Researcher: The target is the acyl carrier protein of Cohnella cholangitidis.

Target sequence: MQMDSIELKISEIVREMLKVHGNVNLTADQNLFDIGLDSLNAIQLIVRLEEEFDIIIDDDELIFDNFDSIEKIMEIMKNKQAV

Starting binder: PDEREERRRVLRFLRRKLRRALRFFRREREREEGDELLDFLQRIAEKLLEIVEILMEADDLDDEELERLFQIFMEYQQIFAPYLQIYRERRRRQ

Backbone model:
Amino acid sequence: MQMDSIELKISEIVREMLKVHGNVNLTADQNLFDIGLDSLNAIQLIVRLEEEFDIIIDDDELIFDNFDSIEKIMEIMKNKQAV
Amino acid sequence: PDEREERRRVLRFLRRKLRRALRFFRREREREEGDELLDFLQRIAEKLLEIVEILMEADDLDDEELERLFQIFMEYQQIFAPYLQIYRERRRRQ
Repeated sequence: MQMDSIELKISEIVREMLKVHGNVNLTADQNLFDIGLDSLNAIQLIVRLEEEFDIIIDDDELIFDNFDSIEKIMEIMKNKQAV
Repeated sequence: PDEREERRRVLRFLRRKLRRALRFFRREREREEGDELLDFLQRIAEKLLEIVEILMEADDLDDEELERLFQIFMEYQQIFAPYLQIYRERRRRQ
């Protein structure tokens, strides 16, 4: 149900963290480490996601591969809010 | 802006994750003596937690030191996360 608003919220957070301006086409499958994500801002992104969505990222989910695109982040959010 | 507060939020996140990992390691050492990977991960987590606590007390946070810490933490996670998955799978079968 709320997937469109979740995607928009994730996209907004990602654009803010990577300093991507609104006329740049950021697709859901874009690898974020190719456009400026690094160790520092990736952890900041994860902390922001926990706060904005009121969730906990589990220890076995906390690897860069799970957060390297908007679609992967959406999959984690879907799993946290389903069930 | 509040970049300094953002950095401290990240340090608190790391402290929480490391403290939770160390509680896990203490429980598992009671069950499985001599696991070399468990011992290695525990030592790394202990050292990372010491660094996090020192940096949380610091007045100035050097971005290069933080980036290095975060990189080392994520490298540790790439080993710890698969170990946790294997451990949880074994526990379900037992």

Modeller: None of these binders has been made or tested, so every structure and binding effect here is a computed prediction.

Researcher: The first trial makes E6Q and F70L. Binder E6, in helix 1, rests against target Q44, and F70, in helix 3, against target L40 and I43. What happens?

Modeller: The pair is predicted to strengthen binding and becomes the running best. Q6 only grazes Q44, while L70 keeps the contacts F70 had. Binder F73 now reaches target I43, and binder Q78 hydrogen-bonds to the backbone of target F64. The smaller leucine may let helix 3 settle better, and shedding a negative charge may suit this acidic target.

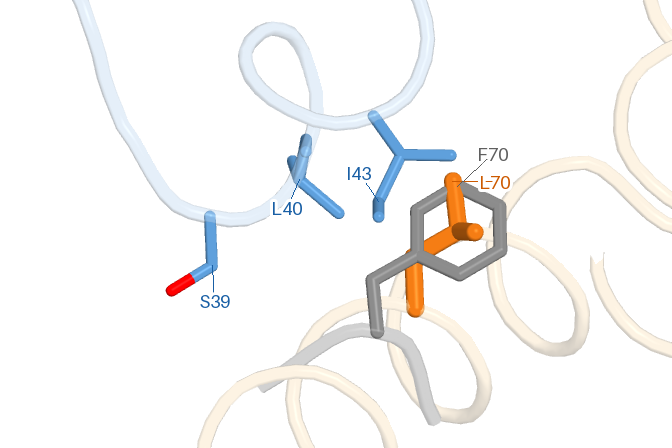
F70L beside target S39, L40 and I43, with the old side chain gray, the new one orange and target residues blue. Each close-up shows one of several predicted models, with close polar atoms joined by dashes; the text goes by what most predictions agree on, which may be fewer bonds.

Researcher: Next come F13M, Q71N and L84Q. F13 lies against target I43, I46, V47, E50 and L62, Q71 against S39, and L84 against D59 and D60.

Modeller: This variant is predicted to bind far more weakly, and no reliable complex emerges. Losing the broad ring over a largely hydrophobic patch is a plausible cause, though the other edits could contribute.

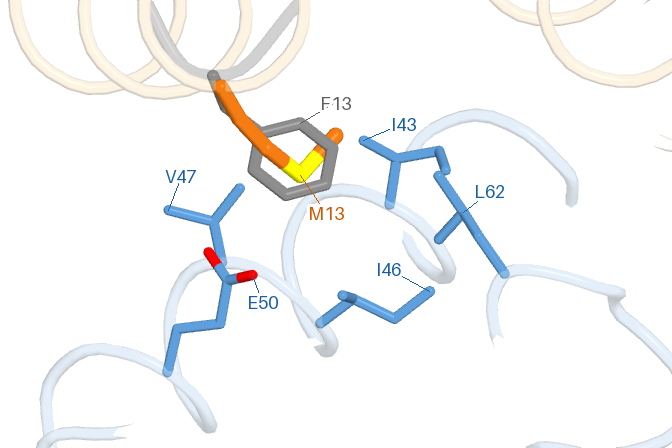
F13M with target I43, I46, V47, E50 and L62.

Researcher: What about A81N and L84N? In helix 3, A81 touches target D60, and L84 touches D59 and D60.

Modeller: They are predicted to weaken binding greatly. N81 hydrogen-bonds to the backbone of target D59, but N84 hardly reaches that residue, and binder F73 and M74 lose target I43. Asparagine is a poor helix former, so the pair may unsettle helix 3.

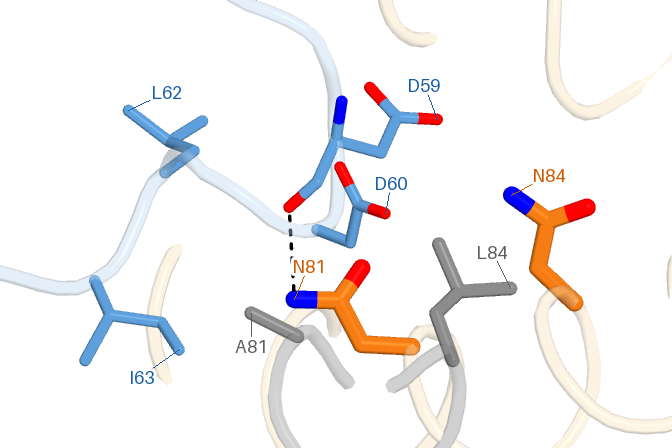
A81N and L84N near target D59, D60, L62 and I63.

Researcher: Now K17R, E67N and P82A. K17 forms a salt bridge with target D59, hydrogen-bonds to the I57 backbone and touches L62. E67 lies against target L40, and P82 against I63.

Modeller: The design is predicted to bind more tightly, so these edits join the running best. R17 keeps the lysine's contacts and adds a salt bridge to target E50 and a hydrogen bond to the D58 backbone. N67 hydrogen-bonds to target D38 and the backbone of S39 and L40, while A82 makes no lasting contact. Arginine's wider head, the removal of an acid near D38 and the loss of a helix-kinking proline could each help.

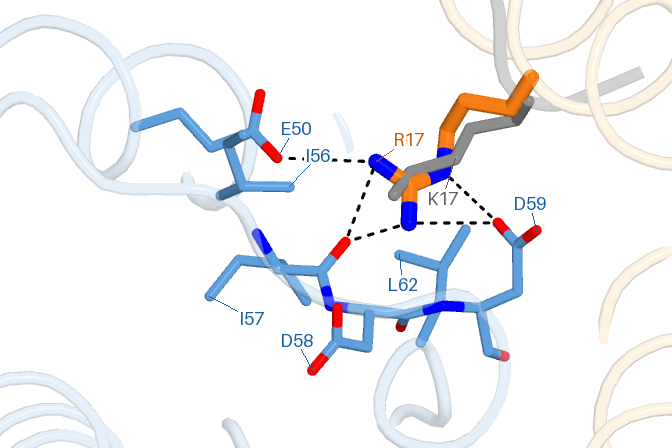
K17R among target E50, I56, I57, D58, D59 and L62.

Researcher: How do M74F and R88H fare? M74 nestles against target I43, L62 and F64, and R88 forms a salt bridge with D60.

Modeller: Binding is predicted to weaken. F74 touches the same residues, but binder L14 loses target I43 and binder Q77 loses L62, so the rigid ring may push its neighbours away. H88, shorter and mostly uncharged, gives up the salt bridge.

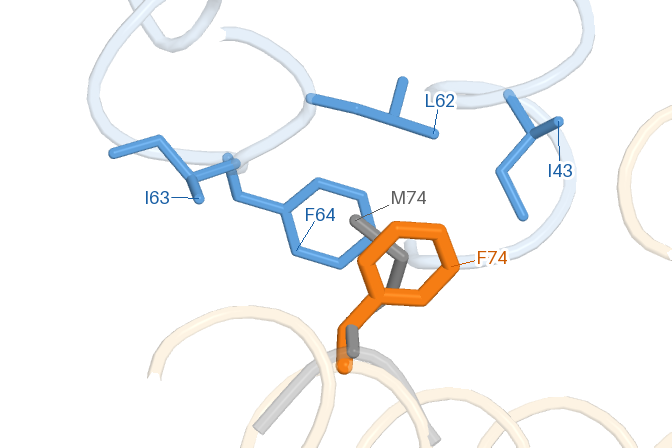
M74F against target I43, L62, I63 and F64.

Researcher: Take F13Y, Q78K and Q85R. In the running best, F13 covers target I43, V47, E50 and L62, Q78 touches I63, and Q85 touches D60.

Modeller: Together they are predicted to strengthen binding, and they are carried forward. Y13 leaves L62 but keeps the rest and hydrogen-bonds to target E50. K78 adds a salt bridge to target D65, and R85 hydrogen-bonds to the D60 backbone. Each offers a donor or positive charge to an acidic surface, which probably helps, but their shares can't be separated.

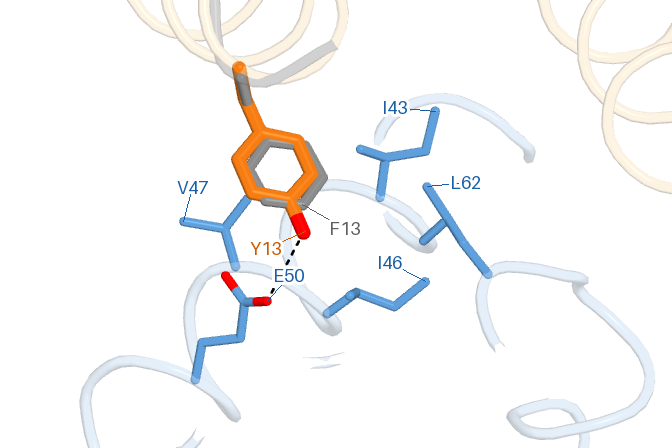
F13Y with target I43, I46, V47, E50 and L62.

Researcher: And R26Q, L66V and Q71A? R26 has no lasting target contact, L66 touches target L40, and the backbone of Q71 hydrogen-bonds to target S39.

Modeller: Predicted binding is essentially unchanged, so the running best stands. Q26 stays clear of the target, V66 loses L40, and A71 only skims S39. Those contacts appear dispensable.

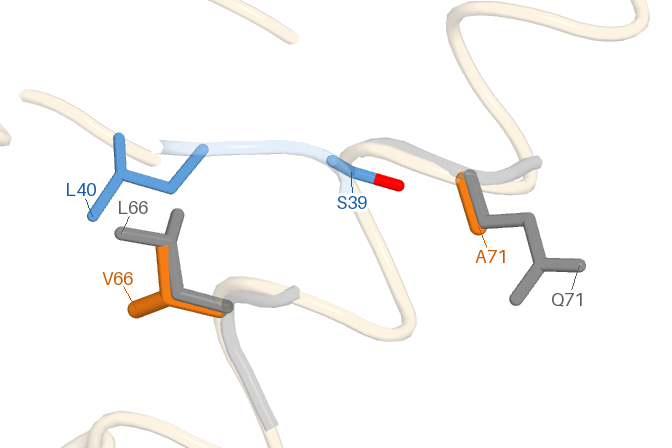
Q71A and L66V near target S39 and L40.

Researcher: Suppose we make Y13F and L14F. Y13 lies on target I43, V47 and E50, hydrogen-bonding to the last, and L14 touches I43.

Modeller: That design is predicted to bind more weakly. F13 loses the hydrogen bond and I43, while F14 contacts target I43 and L62. Binder R17 also loses its bond to the target D58 backbone. The missing hydroxyl may matter, or the added ring may crowd its neighbour.

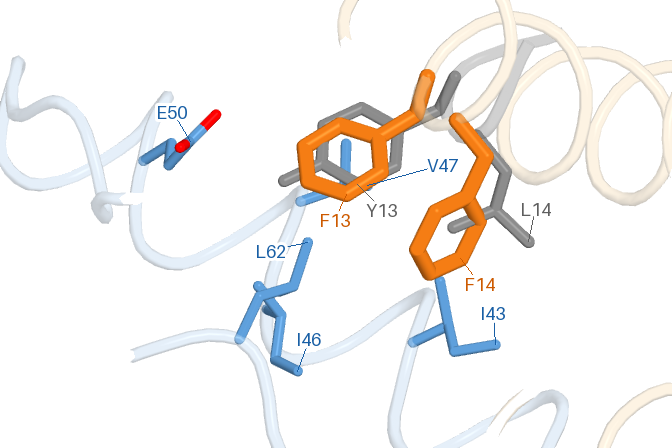
Y13F and L14F beside target I43, I46, V47, E50 and L62.

Researcher: The next trial is Q71S, R85K and R88K. The backbone of Q71 bonds to target S39, R85 bonds to the D60 backbone, and R88 pairs with D60's charge.

Modeller: These are predicted to leave binding about the same and aren't kept. S71 and K85 only brush their partners, but K88 preserves the salt bridge. Positive charge near target D60 seems to count for more than the particular hydrogen bonds.

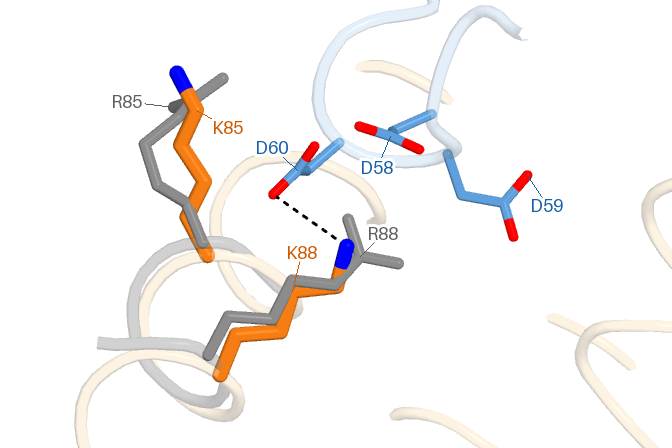
R88K and R85K near target D58, D59 and D60.

Researcher: What do N67H and F80N do? N67 hydrogen-bonds to target D38, S39 and L40, while F80 just grazes D59.

Modeller: They are predicted to weaken binding. H67 keeps only glancing contact with those residues, and N80 has no steady partner. The larger imidazole probably can't reproduce asparagine's bonding geometry, although N80 could also destabilize the helix.

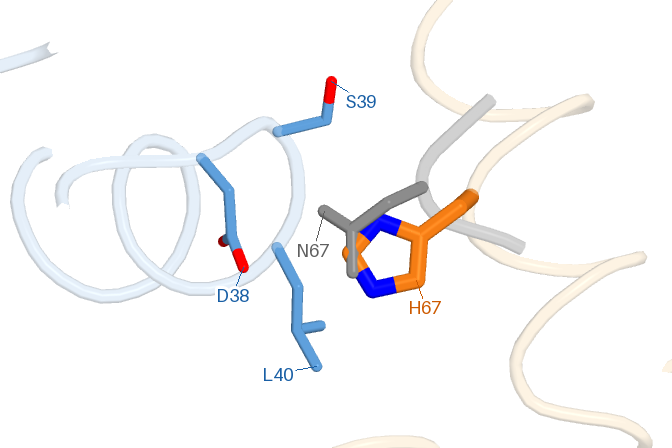
N67H beside target D38, S39 and L40.

Researcher: Consider R7M and R17Y. R7 skims target L40. R17 forms salt bridges with target E50 and D59, bonds to the I57 and D58 backbone, and touches L62.

Modeller: The variant is predicted to bind much more weakly, with no dependable placement on the target. R17Y is the likelier cause, since a neutral ring can't replace a positive charge between acids.

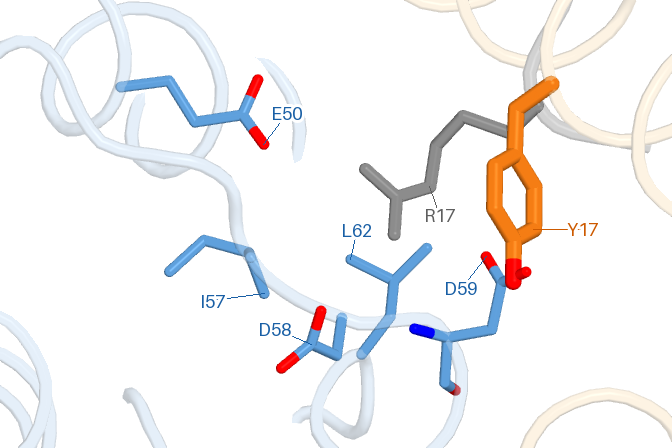
R17Y, with the variant laid onto the earlier design's pose, near target E50, I57, D58, D59 and L62.

Researcher: Then R7A, N67V and M74V? R7 is at the edge of target L40, N67 bonds to D38, S39 and L40, and M74 contacts I43, L62 and F64.

Modeller: Predicted binding weakens sharply. A7 settles against target L40, but V67 has no lasting contact, V74 reaches only F64, and binder L66 and L70 both lose L40. Valine lacks asparagine's polar group and methionine's reach, which probably loosens helix 3's hold.

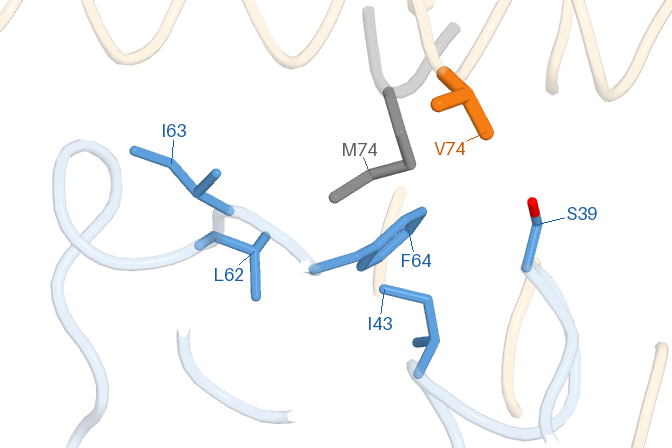
M74V with target S39, I43, L62, I63 and F64.

Researcher: Now Y13P and Q77E. Y13 sits on target I43, V47 and E50. Q77 touches target L62 and hydrogen-bonds to the backbone of D59 and L62.

Modeller: The pair is predicted to weaken binding severely, leaving the complex too uncertain to read contacts from. Proline removes the ring and likely disrupts helix 1, while glutamate would bring negative charge toward target D59.

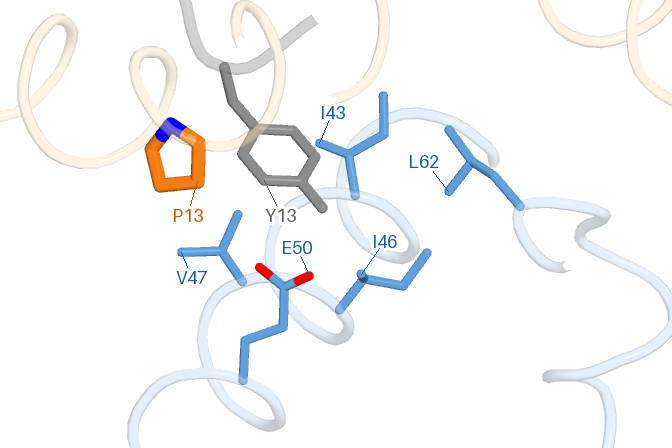
Y13P beside target I43, I46, V47, E50 and L62.

Researcher: How about R7T, Y13D and R88I? R7 brushes target L40, Y13 covers I43, V47 and E50, and R88 pairs with D60.

Modeller: This binder is predicted to bind far more weakly and finds no convincing position. D13 would put an acid on hydrophobic surface next to target E50, and I88 can't form a salt bridge. Either could be costly.

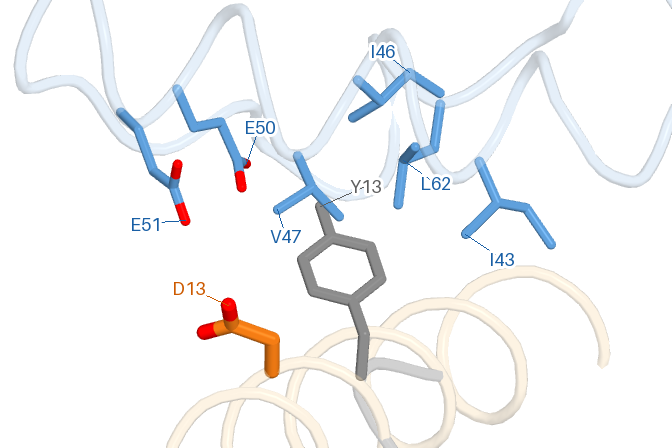
Y13D near target I43, I46, V47, E50, E51 and L62.

Researcher: Another trial combines Y13P, L66N and Q77K. Y13 has those same partners, L66 touches target L40, and Q77 bonds to the backbone of D59 and L62.

Modeller: Again binding is predicted to be much weaker, with no trustworthy complex. This happens with either charge at binder position 77, which points to the shared proline, though it doesn't show that the other edits are harmless.

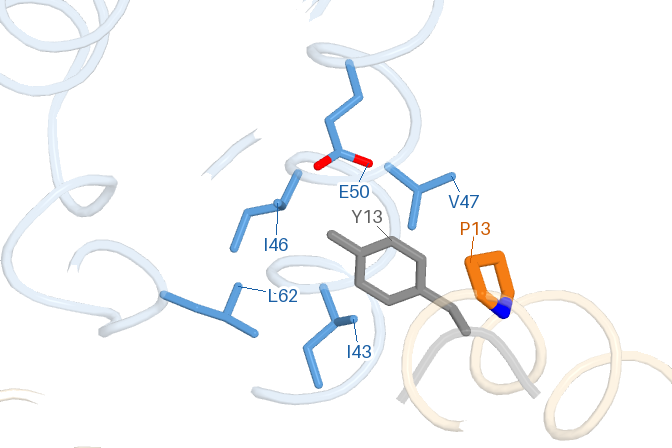
Y13P, with the variant laid onto the earlier design's pose, near target I43, I46, V47, E50 and L62.

Researcher: What of V10R and R88E? V10 fits against target L40, I43 and Q44, and R88 has its salt bridge to D60.

Modeller: A large loss of binding is predicted, and the binder's placement becomes uncertain. R10 would force a long, charged side chain into a snug, mostly nonpolar spot, while E88 would likely repel target D60.

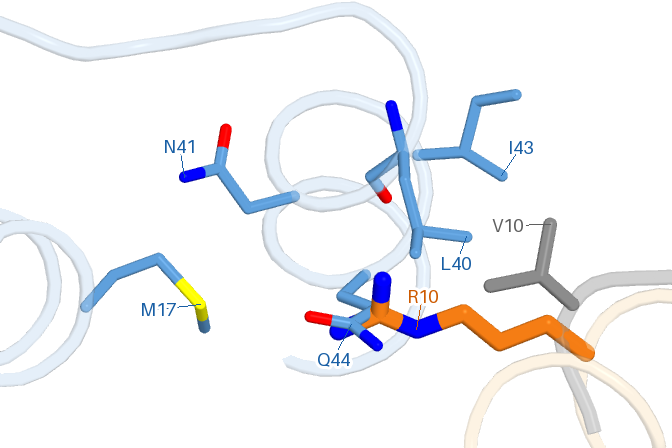
V10R, with the variant laid onto the earlier design's pose, near target M17, L40, N41, I43 and Q44.

Researcher: Take N67Y and R85K. N67 bonds to target D38, S39 and L40, and R85 to the D60 backbone.

Modeller: These are predicted to weaken binding greatly. Y67 makes no steady contact, K85 barely reaches target D60, and binder Y13 and R17 lose some of their hold too. R85K was tolerated earlier, so the tyrosine is the stronger suspect, probably being too large for asparagine's niche.

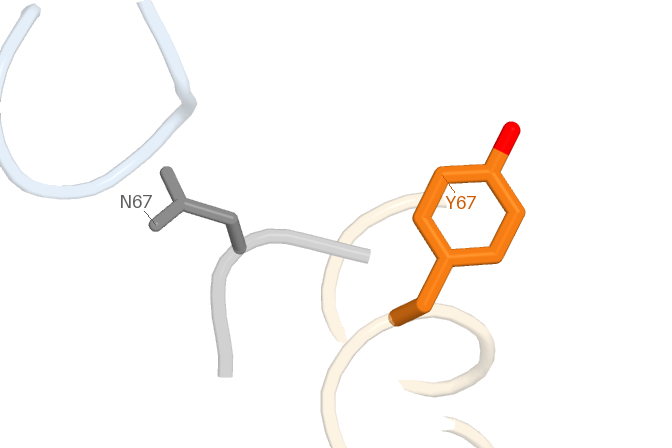
N67Y, with the old binder laid onto the new pose and no target residue close enough to be drawn.

Researcher: And L69Y with R88K? L69 has no lasting target contact, and R88 pairs with target D60.

Modeller: The design is predicted to bind about as tightly as the running best, which stays. Y69 remains off the interface and K88 keeps the salt bridge, again suggesting that either positive residue serves there.

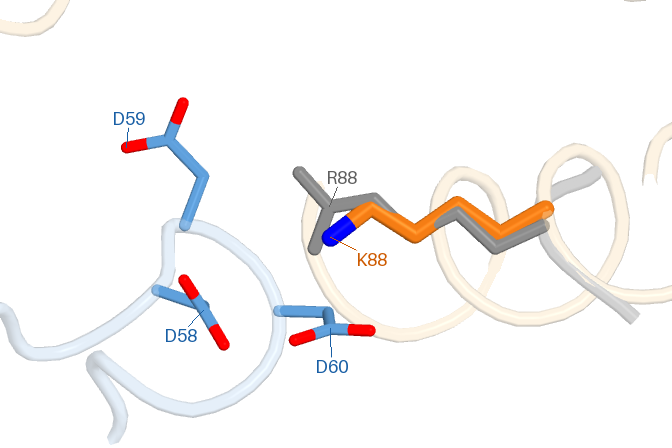
R88K near target D58, D59 and D60.

Researcher: What about A21I, A81G and R88Y? A21 grazes target D59, A81 rests on D60, and R88 forms a salt bridge with D60.

Modeller: They are predicted to bind far more weakly. I21 still only grazes target D59, G81 barely meets D59 and D60, and Y88 loses steady contact. Binder R85 also loses its bond to the D60 backbone. The lost charge and glycine's flexibility may both loosen this end of helix 3.

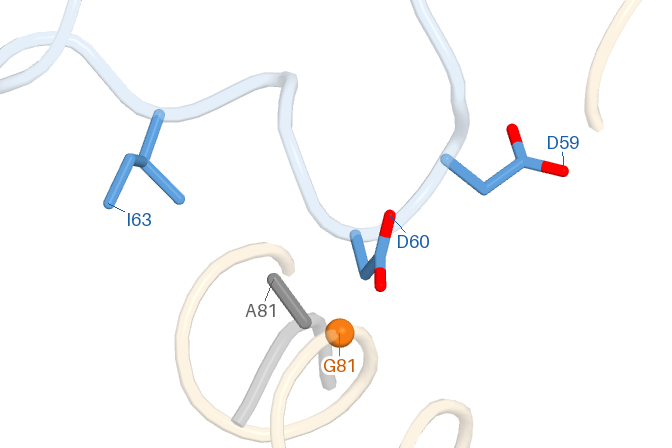
A81G near target D59, D60 and I63.

Researcher: Which design comes out best overall?

Modeller: The one carrying E6Q, F13Y, K17R, E67N, F70L, Q78K, P82A and Q85R. It is predicted to bind far more tightly than the start, and its modelled interface is confident.

Final binder: PDEREQRRRVLRYLRRRLRRALRFFRREREREEGDELLDFLQRIAEKLLEIVEILMEADDLDDEELNRLLQIFMEYQKIFAAYLRIYRERRRRQ

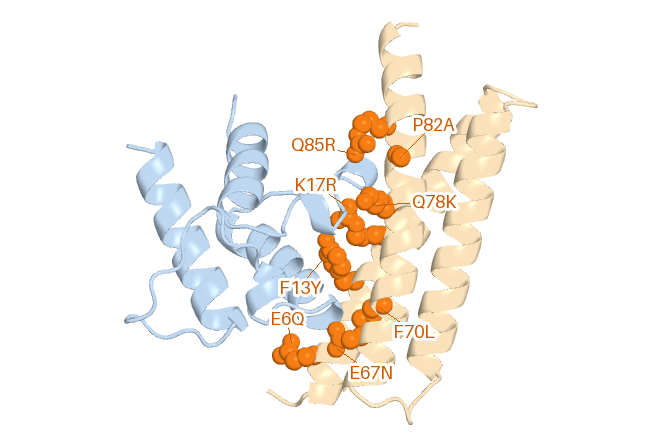
The final complex, with the target pale blue, the binder pale orange and the side chains that differ from the start as orange spheres.

Researcher: So what does this target want from a binder?

Modeller: The predictions favor nonpolar cover for its hydrophobic patch, with positive charges and hydrogen-bond donors along the acidic rim. Edits came in groups, so the preferences at single positions are inferences.

For the patch, that means a compact V10 against target L40 and I43, L70 on L40, and a flexible M74 against I43, L62 and F64. Binder position 13 suits an aromatic ring, probably best as tyrosine, whose hydroxyl reaches target E50.

For the rim, they favor R17 between target E50 and D59, a small polar N67 at D38, S39 and L40, K78 by D65, and arginine or lysine at binder positions 85 and 88 near D60. Binder Q77 bonds to the target backbone, with A81 and L84 resting alongside D60.

They disfavor acids facing the target's acids, charged residues on the hydrophobic patch, loss of the positive charge at 17 or 88, bulky rings at 14, 67 or 74, and proline or glycine within the contacting helices.